The binder, a nanobody, covers a surface of acetolactate synthase from Verrucomicrobiota made of several strands and their adjoining loops. This patch mixes hydrophobic, polar and charged side chains.

Target sequence: MPAKTTLARQPDTVTQFSVFTPNRLGRLHDLVNLLATHGVHVLALTVLDTTDSAVIRFVVDDPERARGLLVHHGFPFTESPLLAVEVDSAAELNRLMAALLEAELNINYLYSFIPHPQGKSILGLSMEDNEMAEQVLQRHQFRVLRQADVSR

Starting nanobody: EVQLVESGGGLVQAGGFLRLSCELRGSTNNDYISAWFRQAPGKEREFVAGMLANEKYAEFVKGRFTISRDNAKSTVYLQMSSLKPEDTAIYFCARTFTAKSIEDESQYRYWGRGTQVTVSS

Backbone model:
């Protein structure tokens, strides 16, 4: 997989969508249904609920198609890189947190992927510095996943 | 390092207008909750406007101020019109990724250093 530029690694990163909505109850259903009826599978989802609105953060297997659907149906959203890491135990979670703390790397938020019957548990992390966090976690023998890895 | 950089403050006559800008530097994440707070001399800092899916405004600025964002520039704006001497304060932008209430200043992780707005009568 040859890089065309020094930026080639950024496109490989797991894409998280963040949908901003004033009516969480009906809008979450509409979003999930829209994706499902167009063959886009949600791999991970978390909802930040505030008094006025919600942020629906999620990962899908086909981000290109999801983007098209969100634009076409007028959902206000952003895309952000998400660090996806295999973590299969409380001990591994502790070790992951210690590694990030030692490196003074800040976590914006995190959430779990929906369990895959054949695979290890996956933790999604939004980091202030995703590239440095990835390097630190790889040095500590954690497996960091690419979009293609989660899209299988 | 993540930094919030405010600009656009200054001295303006009553009835005038200003546009404050708040640029996020050092991050590619655009899924933040944004707010503006202000602090007048001798007073506690108070919520002015916030933005997630909808704009929310303190009652004392409703109809006069508009919050907006430009995700391509990682920038949030506060358009202020019909300015009054009572609007004189240091204006701070703030951002966070998790919050239960966008009006609660204690829930914001990132803060700018503030920009002075002075409204003369």
């Amino acid at each position: 997989m040859p890089a065309k530029t020094t930026l080639a690694r950024q496109p490989d990163t797991v894409t998280q969508f963040s949908v901003f909505t004033p009516n969480r109850l009906g809008r979450l259903h509409d979003l999930v249904n829209l994706l499902a009826t167009h063959g886009v599978h949600v791999l991970a989802l978390t909802v930040l609920d505030t008094t006025d609105s919600a942020v629906i953060r999620f990962v899908v297997d086909d981000p290109e198609r999801a983007r098209g659907l969100l634009v076409h149906h007028g959902f206000p959203f952003t895309e952000s890189p998400l660090l996806a890491v295999e973590v299969d135990s409380a001990a591994e979670l502790n070790r992951l947190m210690a590694a990030l703390l030692e490196a003074e790397l800040n976590i914006n938020y995190l959430y779990s992927f929906i369990p895959h019957p054949q695979g290890k548990s996956i933790l999604g992390l939004s980091m202030e510095d995703n590239e440095m966090a990835e390097q630190v976690l790889q040095r500590h023998q954690f497996r960091v996943l690419r979009q293609a890895d989660v899209s299988r | 390092e993540v930094q919030l950089v405010e600009s656009g403050g200054g001295l303006v006559q009553a009835g005038g207008f200003l546009r404050l800008s708040c640029e996020l530097r050092g991050s590619t994440n655009n899924d933040y909750i944004s707010a503006w707070f202000r602090q007048a001399p001798g007073k506690e800092r108070e919520f002015v406007a916030g933005m997630l899916a909808n704009e929310k405004y303190a009652e004392f600025v409703k109809g006069r101020f508009t919050i907006s964002r430009d995700n391509a520039k990682s920038t949030v704006y506060l358009q202020m019109s019909s300015l009054k001497p009572e609007d004189t304060a240091i204006y701070f932008c703030a951002r966070t990724f998790t919050a239960k209430s966008i009006e609660d200043e204690s829930q914001y992780r990132y803060w700018g250093r503030g920009t002075q707005v002075t409204v003369s009568s």

Every structure and binding effect described here comes from computation, not from measurement. Residues are numbered sequentially along each chain, without an antibody numbering scheme. Changes are always in the binder, and each mutant is compared with the parent sequence, the best design up to that point.

## Mutant 1

What does F97I+T98A+A99P do in CDR3?

Prediction: The modelled interface deteriorates sharply, and the mutant cannot be placed reliably. In the parent, F97 rests against target N108 and Y109, and its backbone hydrogen-bonds to target R57. Binder T98 and A99 only graze the target. Losing the ring or stiffening the loop with proline could be responsible.

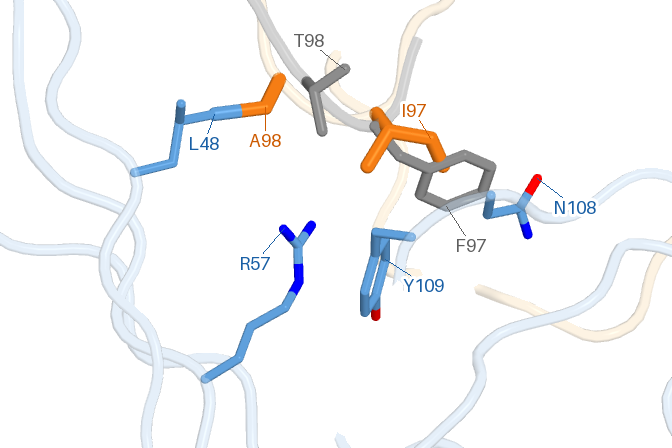
F97I and T98A near target L48, R57, N108 and Y109, with old side chains gray, new ones orange and target residues blue. These views use one predicted model apiece and draw its polar contacts as dashes; a bond that most other predictions lack is treated as absent in the text.

## Mutant 2

How does D31I+L52Y+A53V fare?

Prediction: It is expected to bind far worse, with no dependable binding geometry. Parent D31, in CDR1, forms a salt bridge with target R57 and hydrogen bonds with target Q16, S18 and Y109, which an isoleucine side chain cannot do. In CDR2, L52 and A53 both lie against target F20, where larger residues may crowd.

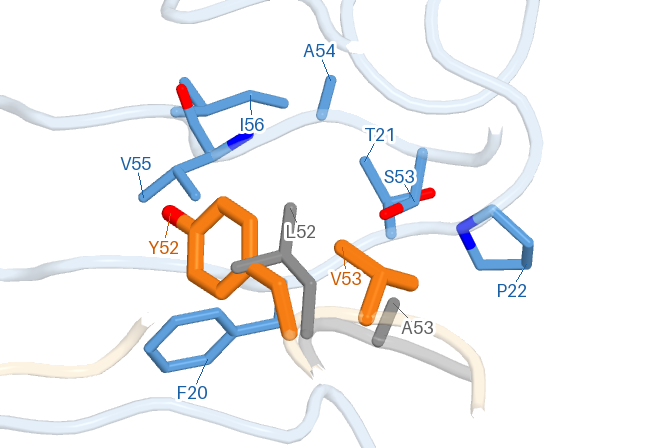
L52Y and A53V, laid onto the parent's pose, near target F20, T21, P22 and V55.

## Mutant 3

What follows from A53Q+R109L+Y110F?

Prediction: The mutant is far inferior by the score, and its position is uncertain. Binder A53 sits against target F20, T21 and P22, perhaps with little room for glutamine. The CDR3 changes remove the polar groups that bond binder R109 to the target's I107 backbone and binder Y110 to target E128.

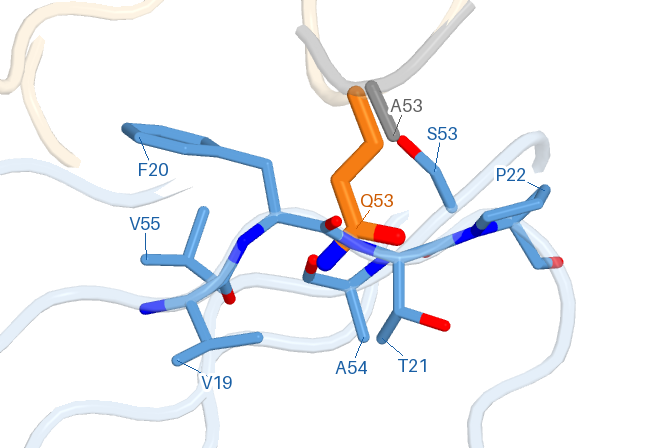
A53Q, laid onto the parent's pose, near target F20, T21 and P22.

## Mutant 4

Does N29G+I33N+Y110S help or hurt?

Prediction: The modelled interface deteriorates. Binder positions 29 and 33 touch the target only lightly, before and after, but S110 gives up the tyrosine's hold on target E128. Binder R95 now pairs with that glutamate, while binder D31 loses its salt bridge to target R57 and its contact with target S18. Weakening this polar cluster may outweigh the gain.

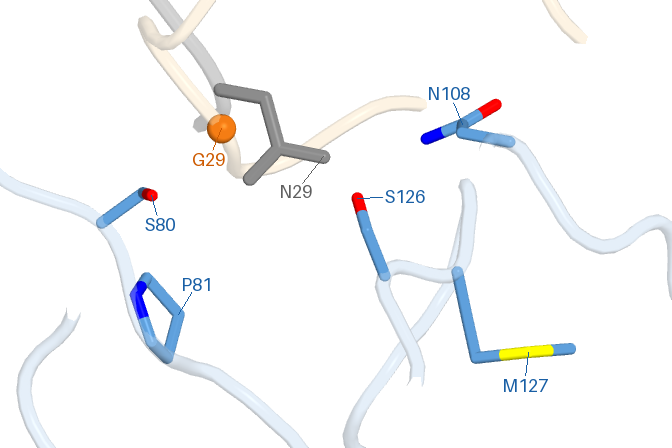
N29G near target S80, P81, N108 and S126.

## Mutant 5

What is the effect of F97I+T98P+K100R?

Prediction: This mutant is predicted to bind worse, and no trustworthy complex emerges. Parent K100 bonds to target T51 backbone to backbone, which arginine could also do. Likelier causes are the loss of the ring beside target N108 and Y109, or the neighboring proline.

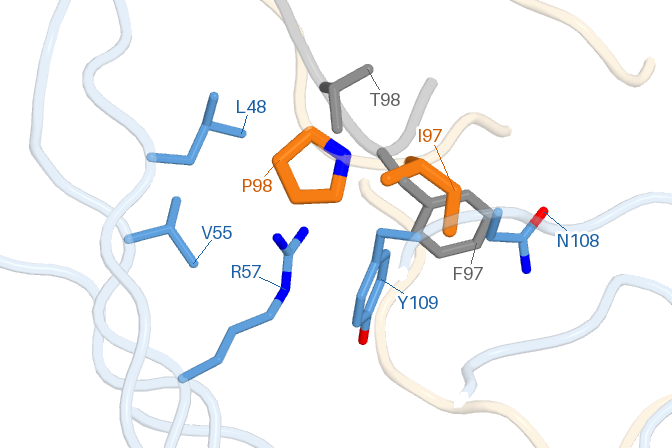
F97I and T98P near target L48, R57, N108 and Y109.

## Mutant 6

How does L52F+I102Y+R109D compare?

Prediction: By the score, it is inferior. Binder F52 keeps the leucine's contacts with target F20 and V55 but trades target T50 and S53 for S18. Binder Y102 gains a backbone hydrogen bond to target D52, whereas D109 loses the arginine's bond to target I107. Binder D31 also stops packing against target S18 and Y109, so the larger ring at 52 may disturb it.

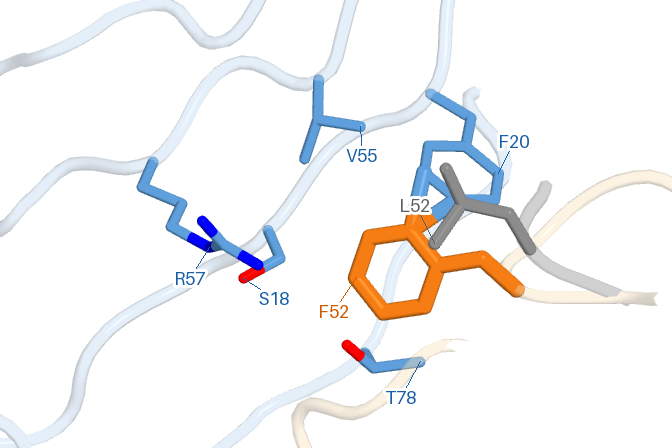
L52F, with the old binder laid onto the new pose, near target S18, F20 and V55.

## Mutant 7

What happens with I33V+F97Y+K100R?

Prediction: The modelled interface improves, and this becomes the parent sequence. Binder Y97 keeps the aromatic contact with target N108 and Y109, R100 keeps the backbone bond to target T51, and V33 still just brushes target L48. The gains appear in CDR1, where T28 meets target P81 and N29 meets target S80 and hydrogen-bonds to target Y109, although N30 loosens from target T78. No single change can take the credit.

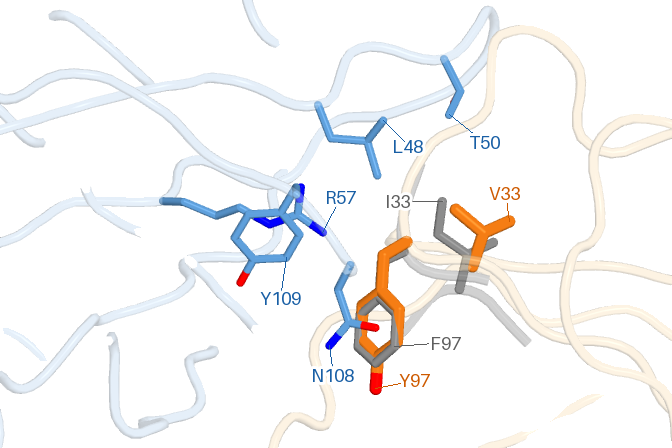
F97Y and I33V near target L48, R57, N108 and Y109.

## Mutant 8

Where does N30T+D31N+R109W lead?

Prediction: Expected binding is much worse, and the nanobody finds no convincing placement. Binder N30 has little contact to lose. Asparagine at 31 resembles aspartate in shape but lacks the charge that pairs with target R57. Tryptophan also replaces binder R109, which hydrogen-bonds to target N106 and the I107 backbone.

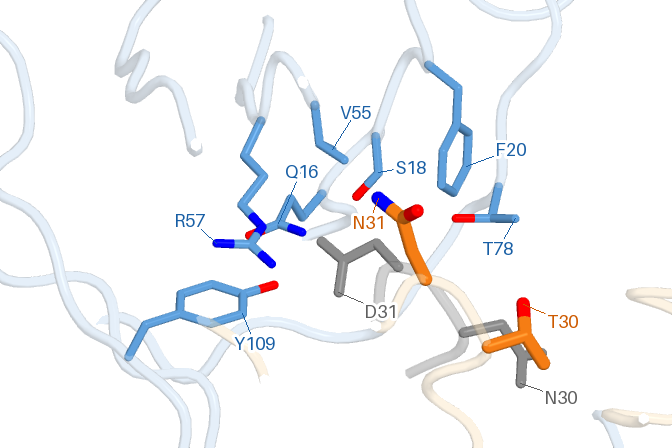
D31N and N30T, laid onto the parent's pose, near target Q16, S18, R57, T78 and Y109.

## Mutant 9

How does the interface respond to D31A+T98V+R109Q?

Prediction: It deteriorates greatly in the model. Binder A31 keeps the backbone bond to target R57 and touches target F20 and V55, but the salt bridge and side-chain hydrogen bonds vanish. Binder N29 loses its partners too. Binder V98 remains peripheral, and Q109 bonds to the target's N108 backbone instead of N106 and I107. Hydrophobic contact seems a poor substitute for the aspartate's network.

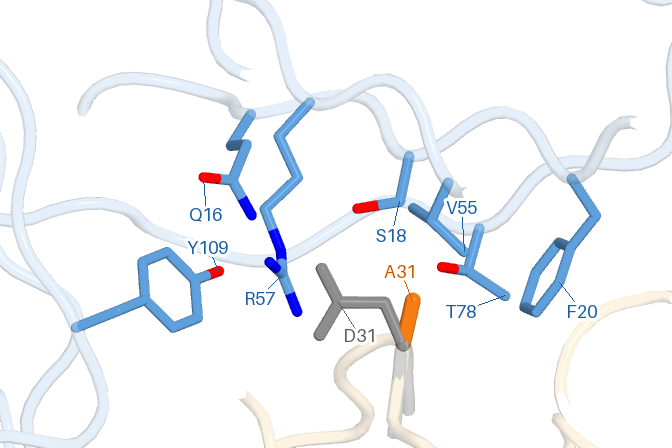
D31A near target Q16, S18, F20, V55, R57 and Y109.

## Mutant 10

What comes of T28Q+N29D+L52R?

Prediction: The mutant is greatly inferior by the score and cannot be positioned with confidence. Parent L52 lies against target F20, A54 and V55, a nonpolar patch poorly suited to arginine's charge. The CDR1 changes may also upset the contacts of T28 with target P81 and of N29 with target S80, Y109 and S126.

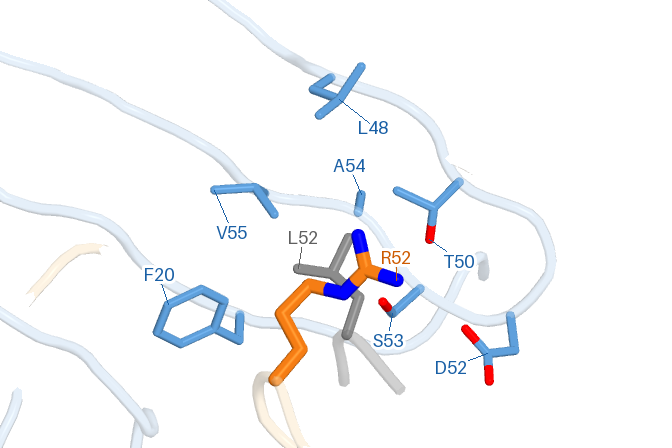
L52R near target F20, A54 and V55.

## Mutant 11

Is G26F+Y97Q+T98I better or worse?

Prediction: It is predicted to bind much worse, with its placement left unresolved. Glutamine cannot offer the flat ring that binder Y97 presents to target N108 and Y109. Binder G26 and T98 make only glancing contacts, so the cost of enlarging them is unclear.

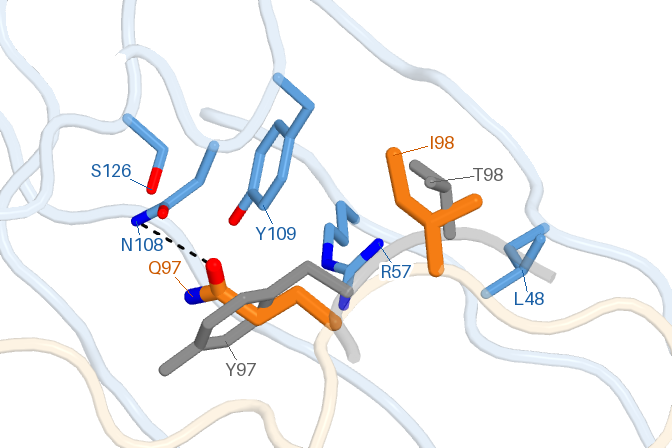
Y97Q and T98I near target L48, R57, N108 and Y109.

## Mutant 12

What does T28I+A99G+Y110K bring?

Prediction: The mutant is superior by the score and is carried forward as the parent sequence. Binder K110 replaces the tyrosine's hydrogen bonds to target N108 and E128 with a salt bridge to E128. Binder I28 keeps the contact with target P81, and G99, like the alanine, only skims target L48, D49 and T50. Charge pairing and a more hydrophobic partner for the proline are both plausible contributors.

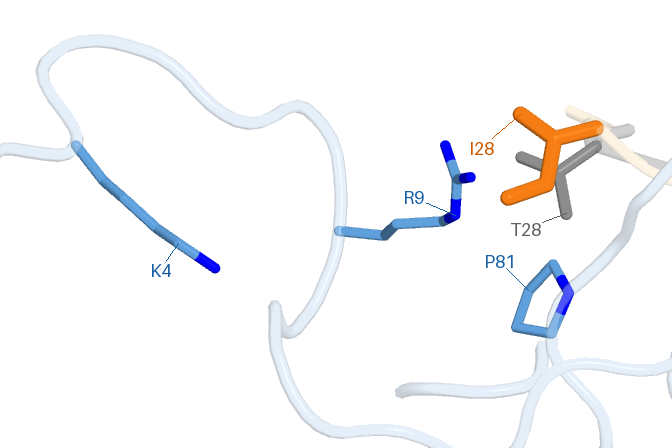
T28I near target K4, R9 and P81.

## Mutant 13

How does G26L+K56Y+R109Q turn out?

Prediction: The modelled interface deteriorates markedly. Tyrosine cannot keep the salt bridge between binder K56 and target D52, and binder N54 loses a backbone bond to target S53. Binder positions 26 and 109 lose contacts that are already faint. Binder L52 reaches target T50, and a repulsion between binder E103 and target D52 eases, but apparently neither compensates.

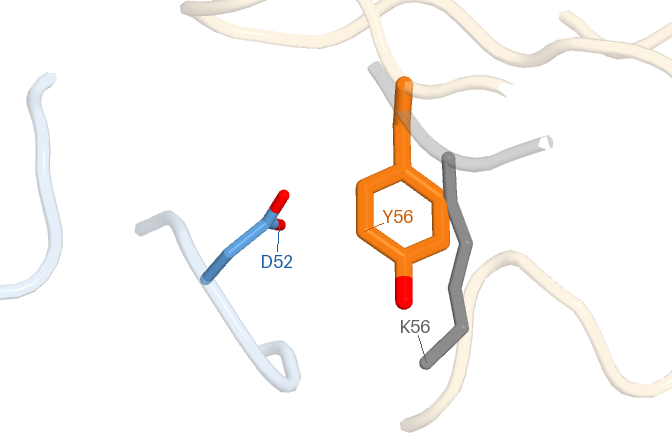
K56Y beside target D52.

## Mutant 14

What results from N30D+Y97I+R100D?

Prediction: Far worse binding is predicted, without a credible arrangement of the complex. Binder N30 is only lightly engaged, but the ring at 97 is again removed. Parent R100 hydrogen-bonds to the backbone of target D49 and T51, and an aspartate there could be repelled by target D49 and D52.

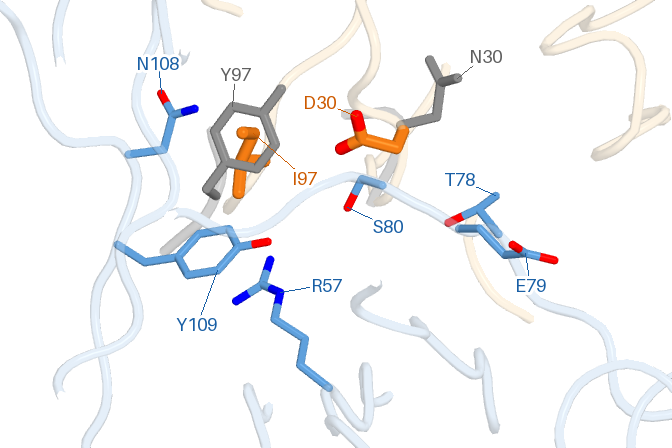
Y97I and N30D near target R57, T78, N108 and Y109.

## Mutant 15

What does the model make of D31E+T98P+R100G?

Prediction: The mutant is much inferior by the score, and its orientation stays in doubt. Glutamate keeps the charge of binder D31 but may be too long to fit among target Q16, S18, R57 and Y109. Proline and glycine could also reshape CDR3 where it meets target T51.

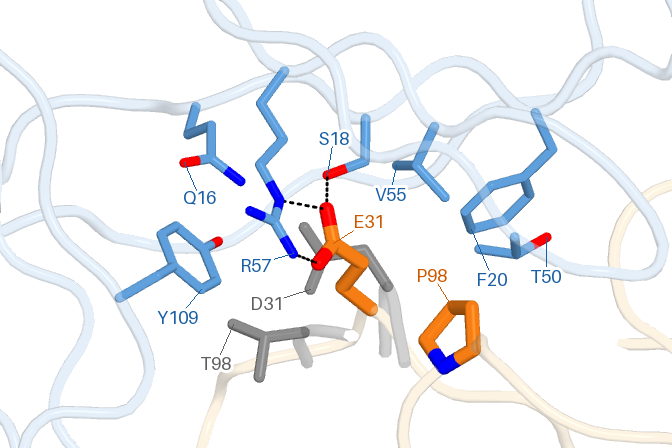
D31E and T98P near target Q16, S18, T50, R57 and Y109.

## What this target wants

The best design is mutant 12, which carries T28I+I33V+F97Y+A99G+K100R+Y110K. It is predicted to bind far better than the starting nanobody, with moderate confidence in the modelled interface.

Final sequence: EVQLVESGGGLVQAGGFLRLSCELRGSINNDYVSAWFRQAPGKEREFVAGMLANEKYAEFVKGRFTISRDNAKSTVYLQMSSLKPEDTAIYFCARTYTGRSIEDESQYRKWGRGTQVTVSS

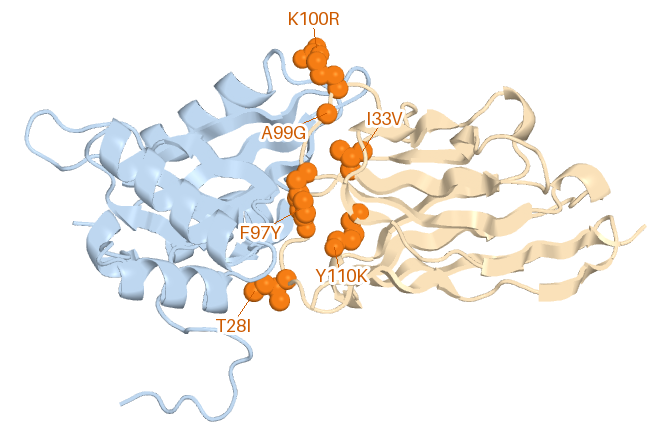
The whole final complex, with the target pale blue, the binder pale orange and side chains that differ from the start as orange spheres.

Changes always come in groups here, so each preference is an inference. The predictions favor aspartate at binder position 31, facing target R57, Q16, S18 and Y109, and an aromatic ring at 97 against target N108 and Y109. In CDR2 they favor leucine at 52 and a small residue at 53 over target F20.

Around this center, they favor lysine at binder 56 for target D52, lysine at 110 for target E128, and a basic residue at 100 beside the target's D49 to T51 stretch. Binder N29 adds hydrogen bonds to target Y109 and S126, and isoleucine at 28 suits target P81.

In the binder, the predictions argue against replacing D31, even with asparagine or glutamate, removing the ring at 97, enlarging 52 or 53, and putting proline at 98 or 99. Every mutant that replaces binder R109 also fares worse, although its faint contact in the final design does not explain why.